# Swapping side chains on a minibinder for an AlpA family regulator

The target is an AlpA family transcriptional regulator from Promicromonosporaceae, or possibly one domain of it.

Target sequence: MESQYKPDQSRFMTLTDVCKTLDVSSAIVYGLLRSGELPGIQVGPKKVWRIERSRFEEYIAAQYAQVRERIQRGEVE

Starting binder, 73 residues: SIFEDILERIREANLAERARRHLEERLERAERAGLRREVFNRLAAIIEDLGEEGGDELMEELFDLLFDAFESQ

Backbone model:
Amino acid sequence: MESQYKPDQSRFMTLTDVCKTLDVSSAIVYGLLRSGELPGIQVGPKKVWRIERSRFEEYIAAQYAQVRERIQRGEVE
Amino acid sequence: SIFEDILERIREANLAERARRHLEERLERAERAGLRREVFNRLAAIIEDLGEEGGDELMEELFDLLFDAFESQ
């Protein structure tokens, strides 16, 4: 009997998961969530942050596009 | 003050003694930092480490306090 169980935990990332993935401080990611630049949801009575992986991938794509646009405008230093 | 708020949470958290003393020492040094950005950065690092010791809920709560404190002044 197969025992491979793979829960759906990869659909949502914690704030810490995002920090580790991007290799940036928690303050940076918290700021992104607080501003809404990185969309997230708050869960439970303590309102902890959870970030859907699809939204995270969309955020990454948007960052690539923004940097490319800045280079084209000559704003990268 | 944000320092007193964080210190109180360090003392209330169920931390190993070595971790608690280390975080208190860092908090004292952060209070003496000269530049506002440096103080913010040091406090944010302390809060992140508190989260590793005391859980994500504590970390996120303290970030709310930190951002509120630095946005108002």

The target's site combines helical residues (Leu15, Thr16, Ser26, Ala27, Tyr30, Gly31, Arg34), strand residues (Lys47, Val48, Trp49) and loop residues (Thr14, Ser25, Lys46). Each trial alters the running best, initially the starting binder. Structures and binding effects here are model predictions, so experiments might show something different.

## Trial 1: D64P

Binder Asp64, in helix 4, hydrogen-bonds to target Tyr30 and forms a salt bridge with Arg34.

Q: Can I order D64P without worrying about losing binding?

A: No, binding is predicted to drop. The variant finds no reliable placement, probably because proline disrupts the main contact helix.

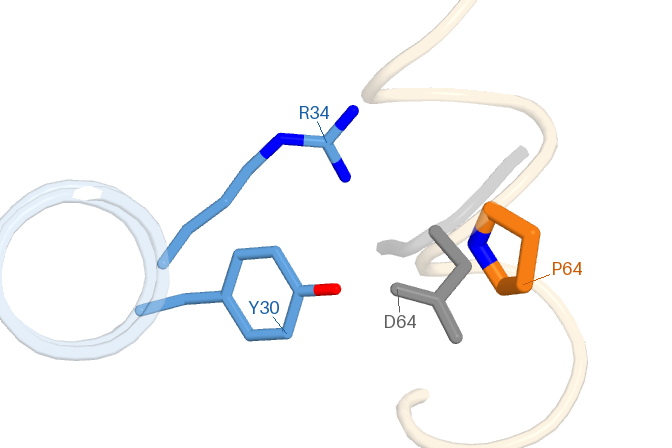
D64P overlaid on the earlier pose near target Tyr30 and Arg34, with the old side chain gray, the new one orange and target residues blue. These views use one predicted model apiece and draw its polar contacts as dashes; only those that persist from model to model count as bonds in the text.

## Trial 2: M59N and E71Y

In binder helix 4, Met59 grazes target Leu15, Thr16 and Ser26, while Glu71 pairs with target Arg34.

Q: Do these swaps strengthen binding?

A: No, predicted binding gets weaker. The docking becomes uncertain. Losing either a greasy side chain or a salt bridge could be responsible.

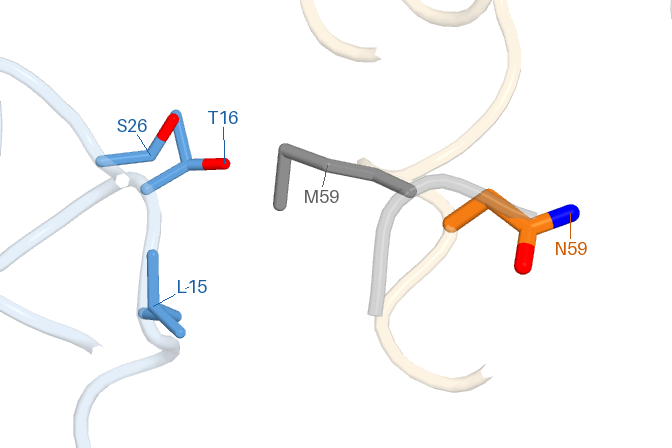
M59N beside target Leu15, Thr16 and Ser26.

## Trial 3: E57L

Binder Glu57, in helix 4, rests against target Lys46 and Val48.

Q: Does the E57L variant hold on more tightly?

A: Seemingly not; its modelled grip loosens. No dependable arrangement emerges. An acid may suit the nearby positive lysine better than leucine does.

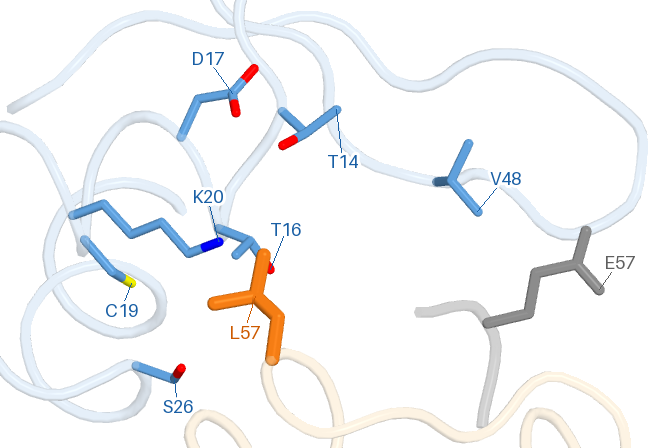
E57L overlaid on the earlier pose, with target residues including Thr14, Thr16, Ser26 and Val48.

## Trial 4: F3Y

Binder Phe3, in helix 1, has no lasting contact with the target.

Q: Does F3Y help or hurt?

A: It helps, by prediction, and joins the running best. Tyrosine also stays off the target, but binder Glu48 gains a hydrogen bond to the backbone of target Ala27, suggesting an indirect effect.

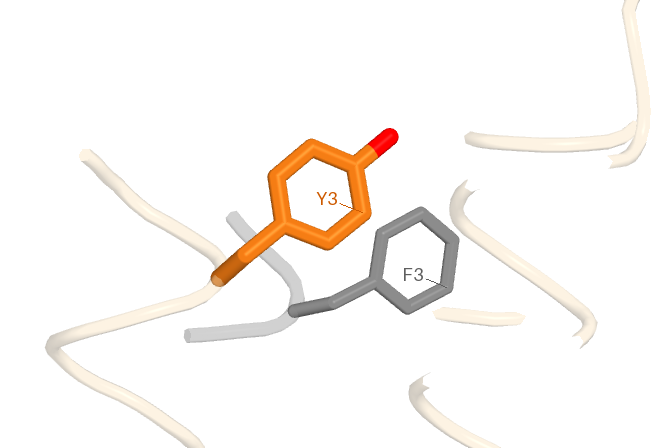
F3Y, with no target residue close enough to draw.

## Trial 5: F63M

Binder Phe63, in helix 4, lies against target Ser26, Ala27 and Tyr30.

Q: Can you tell me whether F63M damages the interface?

A: Yes, binding is expected to suffer. The binder's position becomes unclear. Flexible methionine may fill this spot less firmly than the ring.

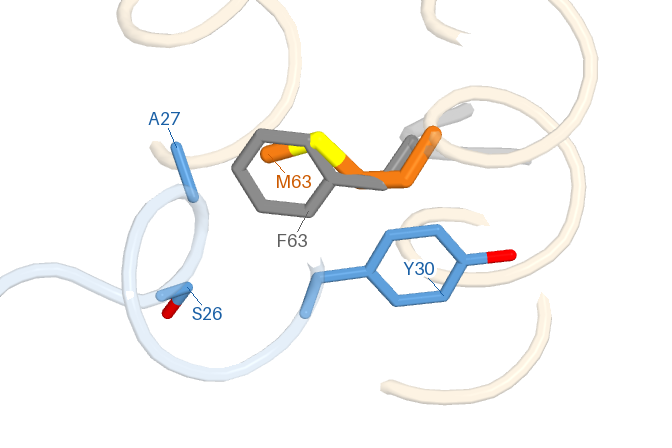
F63M beside target Ser26, Ala27 and Tyr30.

## Trial 6: F63L

The same binder ring, against target Ser26, Ala27 and Tyr30, now becomes leucine.

Q: Does F63L weaken or strengthen binding?

A: It strengthens predicted binding and is kept. Leucine presses on target Ser26 and Tyr30, although binder Glu48 loses its bond to target Ala27. A ring is apparently unnecessary, and a compact, branched hydrophobe may fit better than methionine.

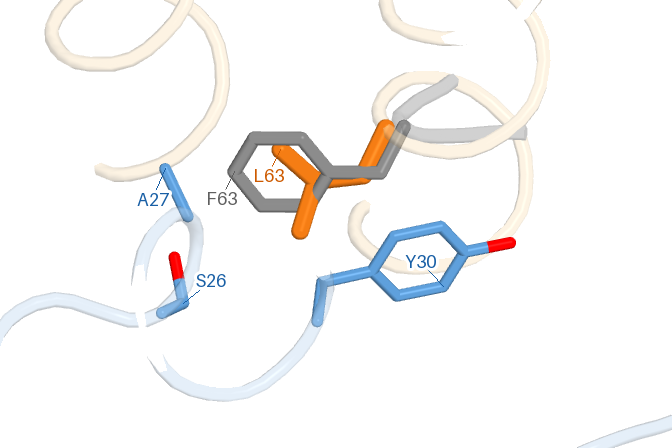
F63L beside target Ser26, Ala27 and Tyr30.

## Trial 7: D56E

Binder Asp56, in helix 4, hydrogen-bonds to target Thr16. Glutamate is one carbon longer.

Q: Can I order D56E without risking binding?

A: No, predicted binding drops sharply, so the running best stands. Glutamate reaches the backbone of target Leu15 and Thr16, contacts that do not explain the loss.

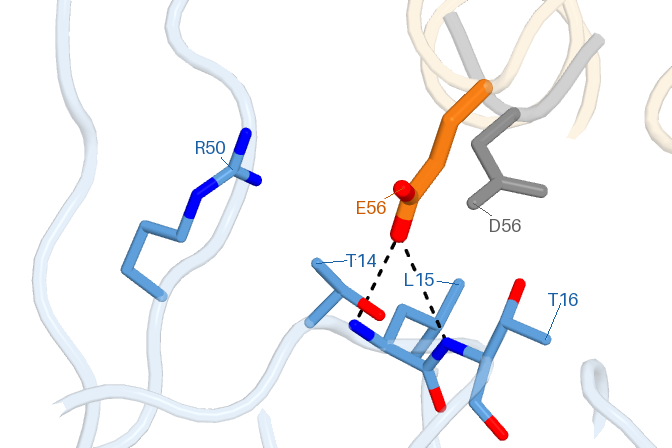
D56E beside target Thr14, Leu15, Thr16 and Arg50.

## Trial 8: A45S, D56E and D64R

Binder Ala45, in helix 3, has no steady partner. Binder Asp56 bonds to target Thr16, and binder Asp64 engages target Tyr30 and Arg34.

Q: Does this trio strengthen binding?

A: Yes, computed binding strengthens, and all three carry forward. Binder Ser45 stays uninvolved, and Arg64 only brushes target Tyr30 and Arg34. Binder Glu56 bonds to the backbone of target Leu15 and Thr16, and to the Thr16 side chain. Since D56E alone fares badly, its value seems to depend on its companions, and no single swap earns the credit.

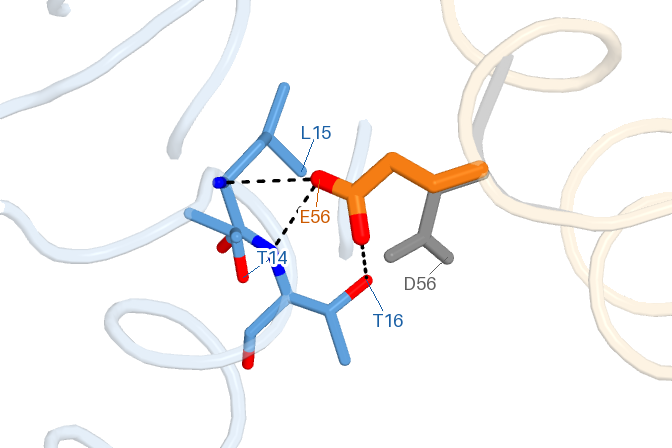
D56E beside target Thr14, Leu15 and Thr16.

## Trial 9: E60M

Binder Glu60, in helix 4, nestles against target Leu15, Val48 and Trp49 and hydrogen-bonds to the Trp49 backbone.

Q: Does the E60M variant hold on more tightly?

A: Seemingly not; its predicted grip loosens greatly. Methionine touches target Leu15 and Tyr30 but loses the backbone bond. Binder Glu48 and Glu56 also lose bonds to target Ser26 and Thr16, respectively. Despite its greasy surroundings, the acid probably anchors the helix.

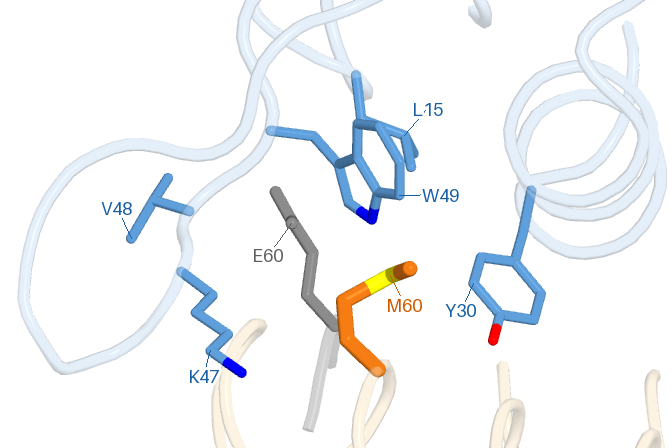
E60M beside target Leu15, Tyr30, Lys47, Val48 and Trp49.

## Trial 10: R64A and E71A

Binder Arg64 skims target Tyr30 and Arg34, while binder Glu71 forms a salt bridge with that same Arg34.

Q: Do these alanines help or hurt?

A: They hurt predicted binding badly. Both make only glancing contact, and binder Glu56 loses its bond to the side chain of target Thr16. The missing salt bridge is a plausible cause, though neither swap is tested alone.

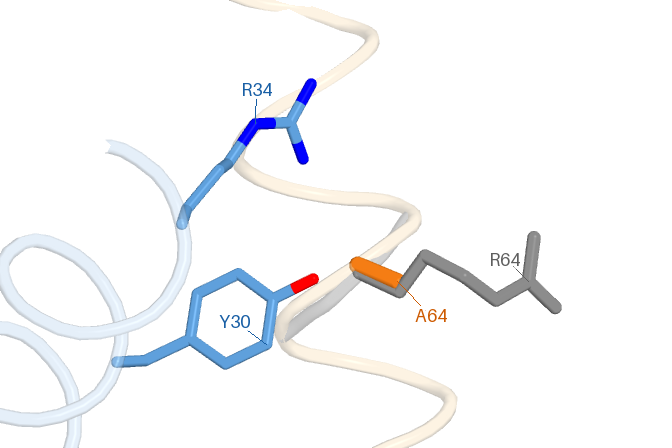
R64A beside target Tyr30 and Arg34.

## Trial 11: E56T

Binder Glu56 hydrogen-bonds to target Leu15 and Thr16.

Q: Can you tell me whether E56T damages the interface?

A: Yes, modelled binding suffers heavily. No convincing pose remains. Threonine is short, uncharged and less comfortable in helices, so it probably cannot stand in for the acid.

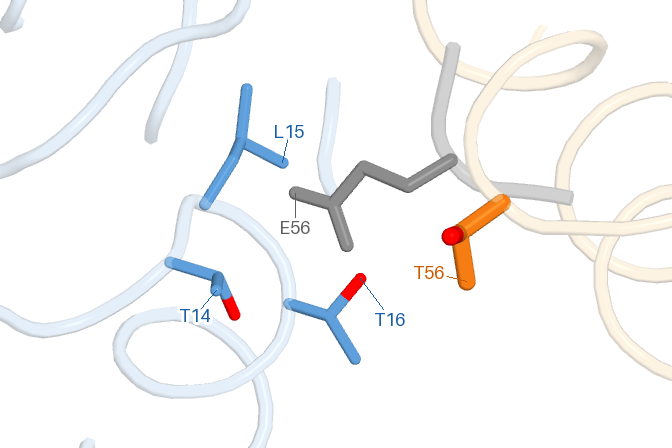
E56T beside target Thr14, Leu15 and Thr16.

## Trial 12: L35D and E48D

Binder Leu35, in a loop, makes no regular target contact. Binder Glu48, in helix 3, leans on target Ser26 and bonds to its backbone and side chain.

Q: Does this pair weaken or strengthen binding?

A: It strengthens binding in the prediction, and both swaps stay. Binder Asp35 remains off the interface, Asp48 keeps just the side-chain bond, and binder Phe40 now meets target Ala27. The shorter acid may let helix 3 settle closer, though the loop swap could also matter.

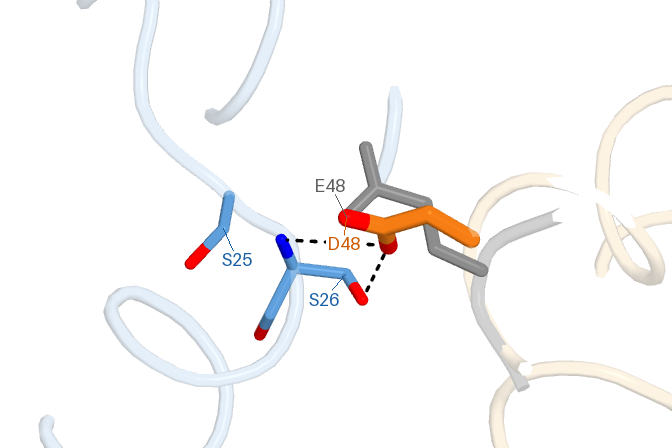
E48D beside target Ser25 and Ser26.

## Trial 13: E56R and D68Q

Binder Glu56 bonds to target Leu15 and Thr16. Binder Asp68, in helix 4, forms a salt bridge with target Arg34.

Q: Can I order these swaps without losing binding?

A: No, binding is expected to fall. Binder Arg56 rests on target Thr14 but nears the target's positive Arg50, while binder Gln68 hardly reaches target Arg34. Binder Glu57 also leaves target Lys46. Repulsion and the lost salt bridge may both contribute.

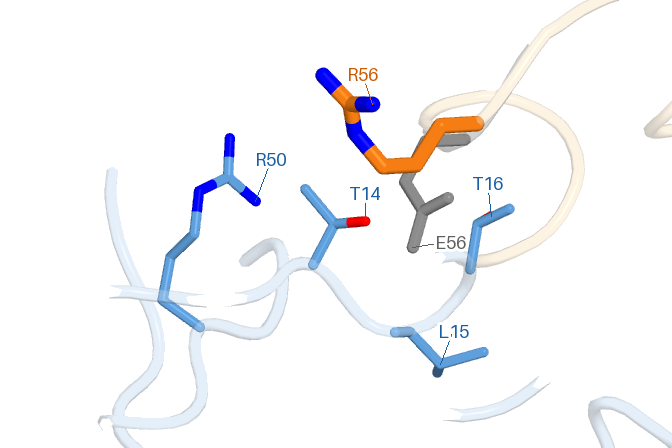
E56R beside target Thr14, Leu15, Thr16 and Arg50.

## Trial 14: R29E

Binder Arg29, in helix 2, has no persistent target contact.

Q: Does R29E strengthen binding?

A: No, predicted binding stays about the same, and the swap is not kept. Glutamate finds no partner either, which probably explains why reversing the charge matters little.

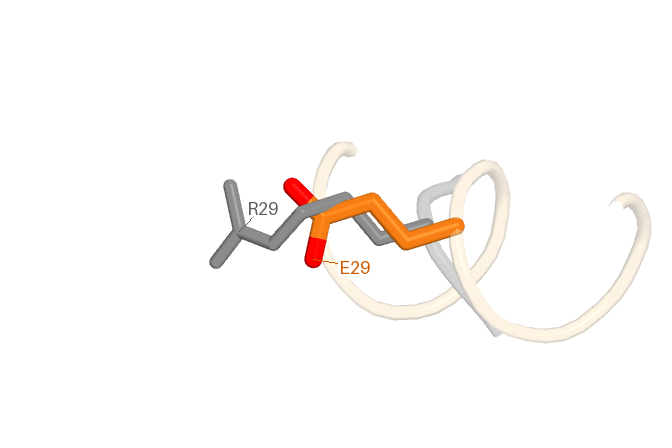
R29E, with no target residue near enough to show.

## Trial 15: A44P, R64K and D68S

Binder Ala44, in helix 3, grazes target Ala27. Binder Arg64 brushes target Tyr30 and Arg34, and binder Asp68 pairs with the latter.

Q: Does this variant hold on more tightly?

A: Seemingly not; its computed grip loosens. Binder Pro44 presses on target Ala27, and binder Lys64 meets target Tyr30 and bonds to the target's Lys46 backbone. However, binder Ser68 and Phe40 lose touch with the target. Those losses, or proline straining its helix, may outweigh the gains.

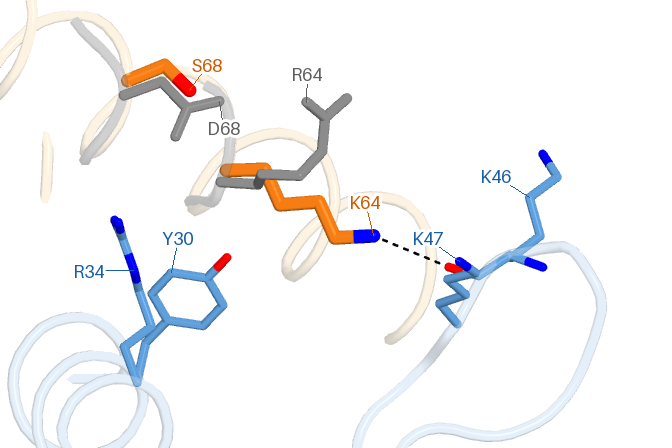
R64K and D68S beside target Tyr30, Arg34, Lys46 and Lys47.

## Trial 16: A33V

Binder Ala33 sits in a loop without a stable target contact.

Q: Does A33V help or hurt?

A: Neither, by prediction, so the running best is unchanged. Valine also stays clear of the target, presumably leaving its extra bulk nothing to do.

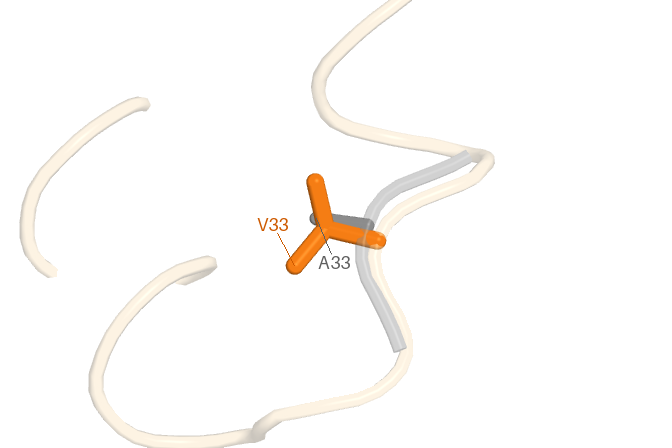
A33V, with no target residue within drawing range.

## Trial 17: F67D

Binder Phe67, in helix 4, covers target Ala27, Tyr30, Gly31 and Arg34.

Q: Can you tell me whether F67D damages the interface?

A: Yes, predicted binding suffers severely. Aspartate touches target Tyr30 and forms a salt bridge with Arg34, but leaves Ala27 and Gly31. Those small target residues probably offer a shelf for a broad ring, which a new charge pair cannot replace.

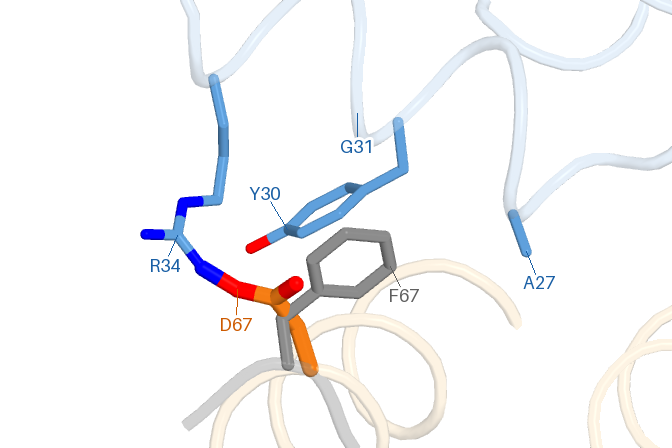
F67D beside target Ala27, Tyr30, Gly31 and Arg34.

## What this target wants

The best design comes from trial 12 and carries F3Y, L35D, A45S, E48D, D56E, F63L and D64R. It is predicted to bind far better than the start, with a confidently modelled interface.

Final sequence: SIYEDILERIREANLAERARRHLEERLERAERAGDRREVFNRLASIIDDLGEEGGEELMEELLRLLFDAFESQ

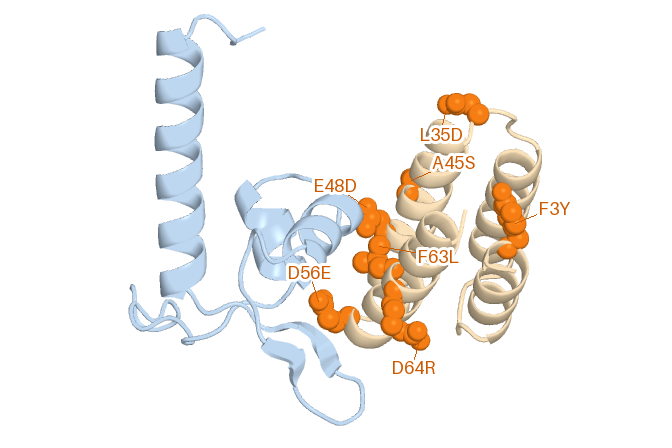
The final complex, with the target pale blue, the binder pale orange and side chains that differ from the start as orange spheres.

The predictions favor an interface carried by binder helix 4, with a hydrophobic center: leucine at 63 and phenylalanine at 67 over target Ala27 and Tyr30, alongside binder Met59 on target Ser26.

Around that center, they favor acids. Binder Glu60 bonds to the backbone of target Trp49, binder Glu57 lies by target Lys46 and Val48, and binder Asp68 and Glu71 pair with target Arg34. Binder Glu56 reaches target Leu15 and Thr16, but is favored only when introduced with A45S and D64R. From binder helix 3, Asp48 and Phe40 add contacts to target Ser26 and Ala27.

The predictions disfavor proline at binder position 64, methionine at 63, aspartate at 67, threonine at 56, and the greasy replacements tried at 57 and 60. Variants that remove the acid at 68 or 71, or put arginine at 56, also lose ground, though always in company with other swaps.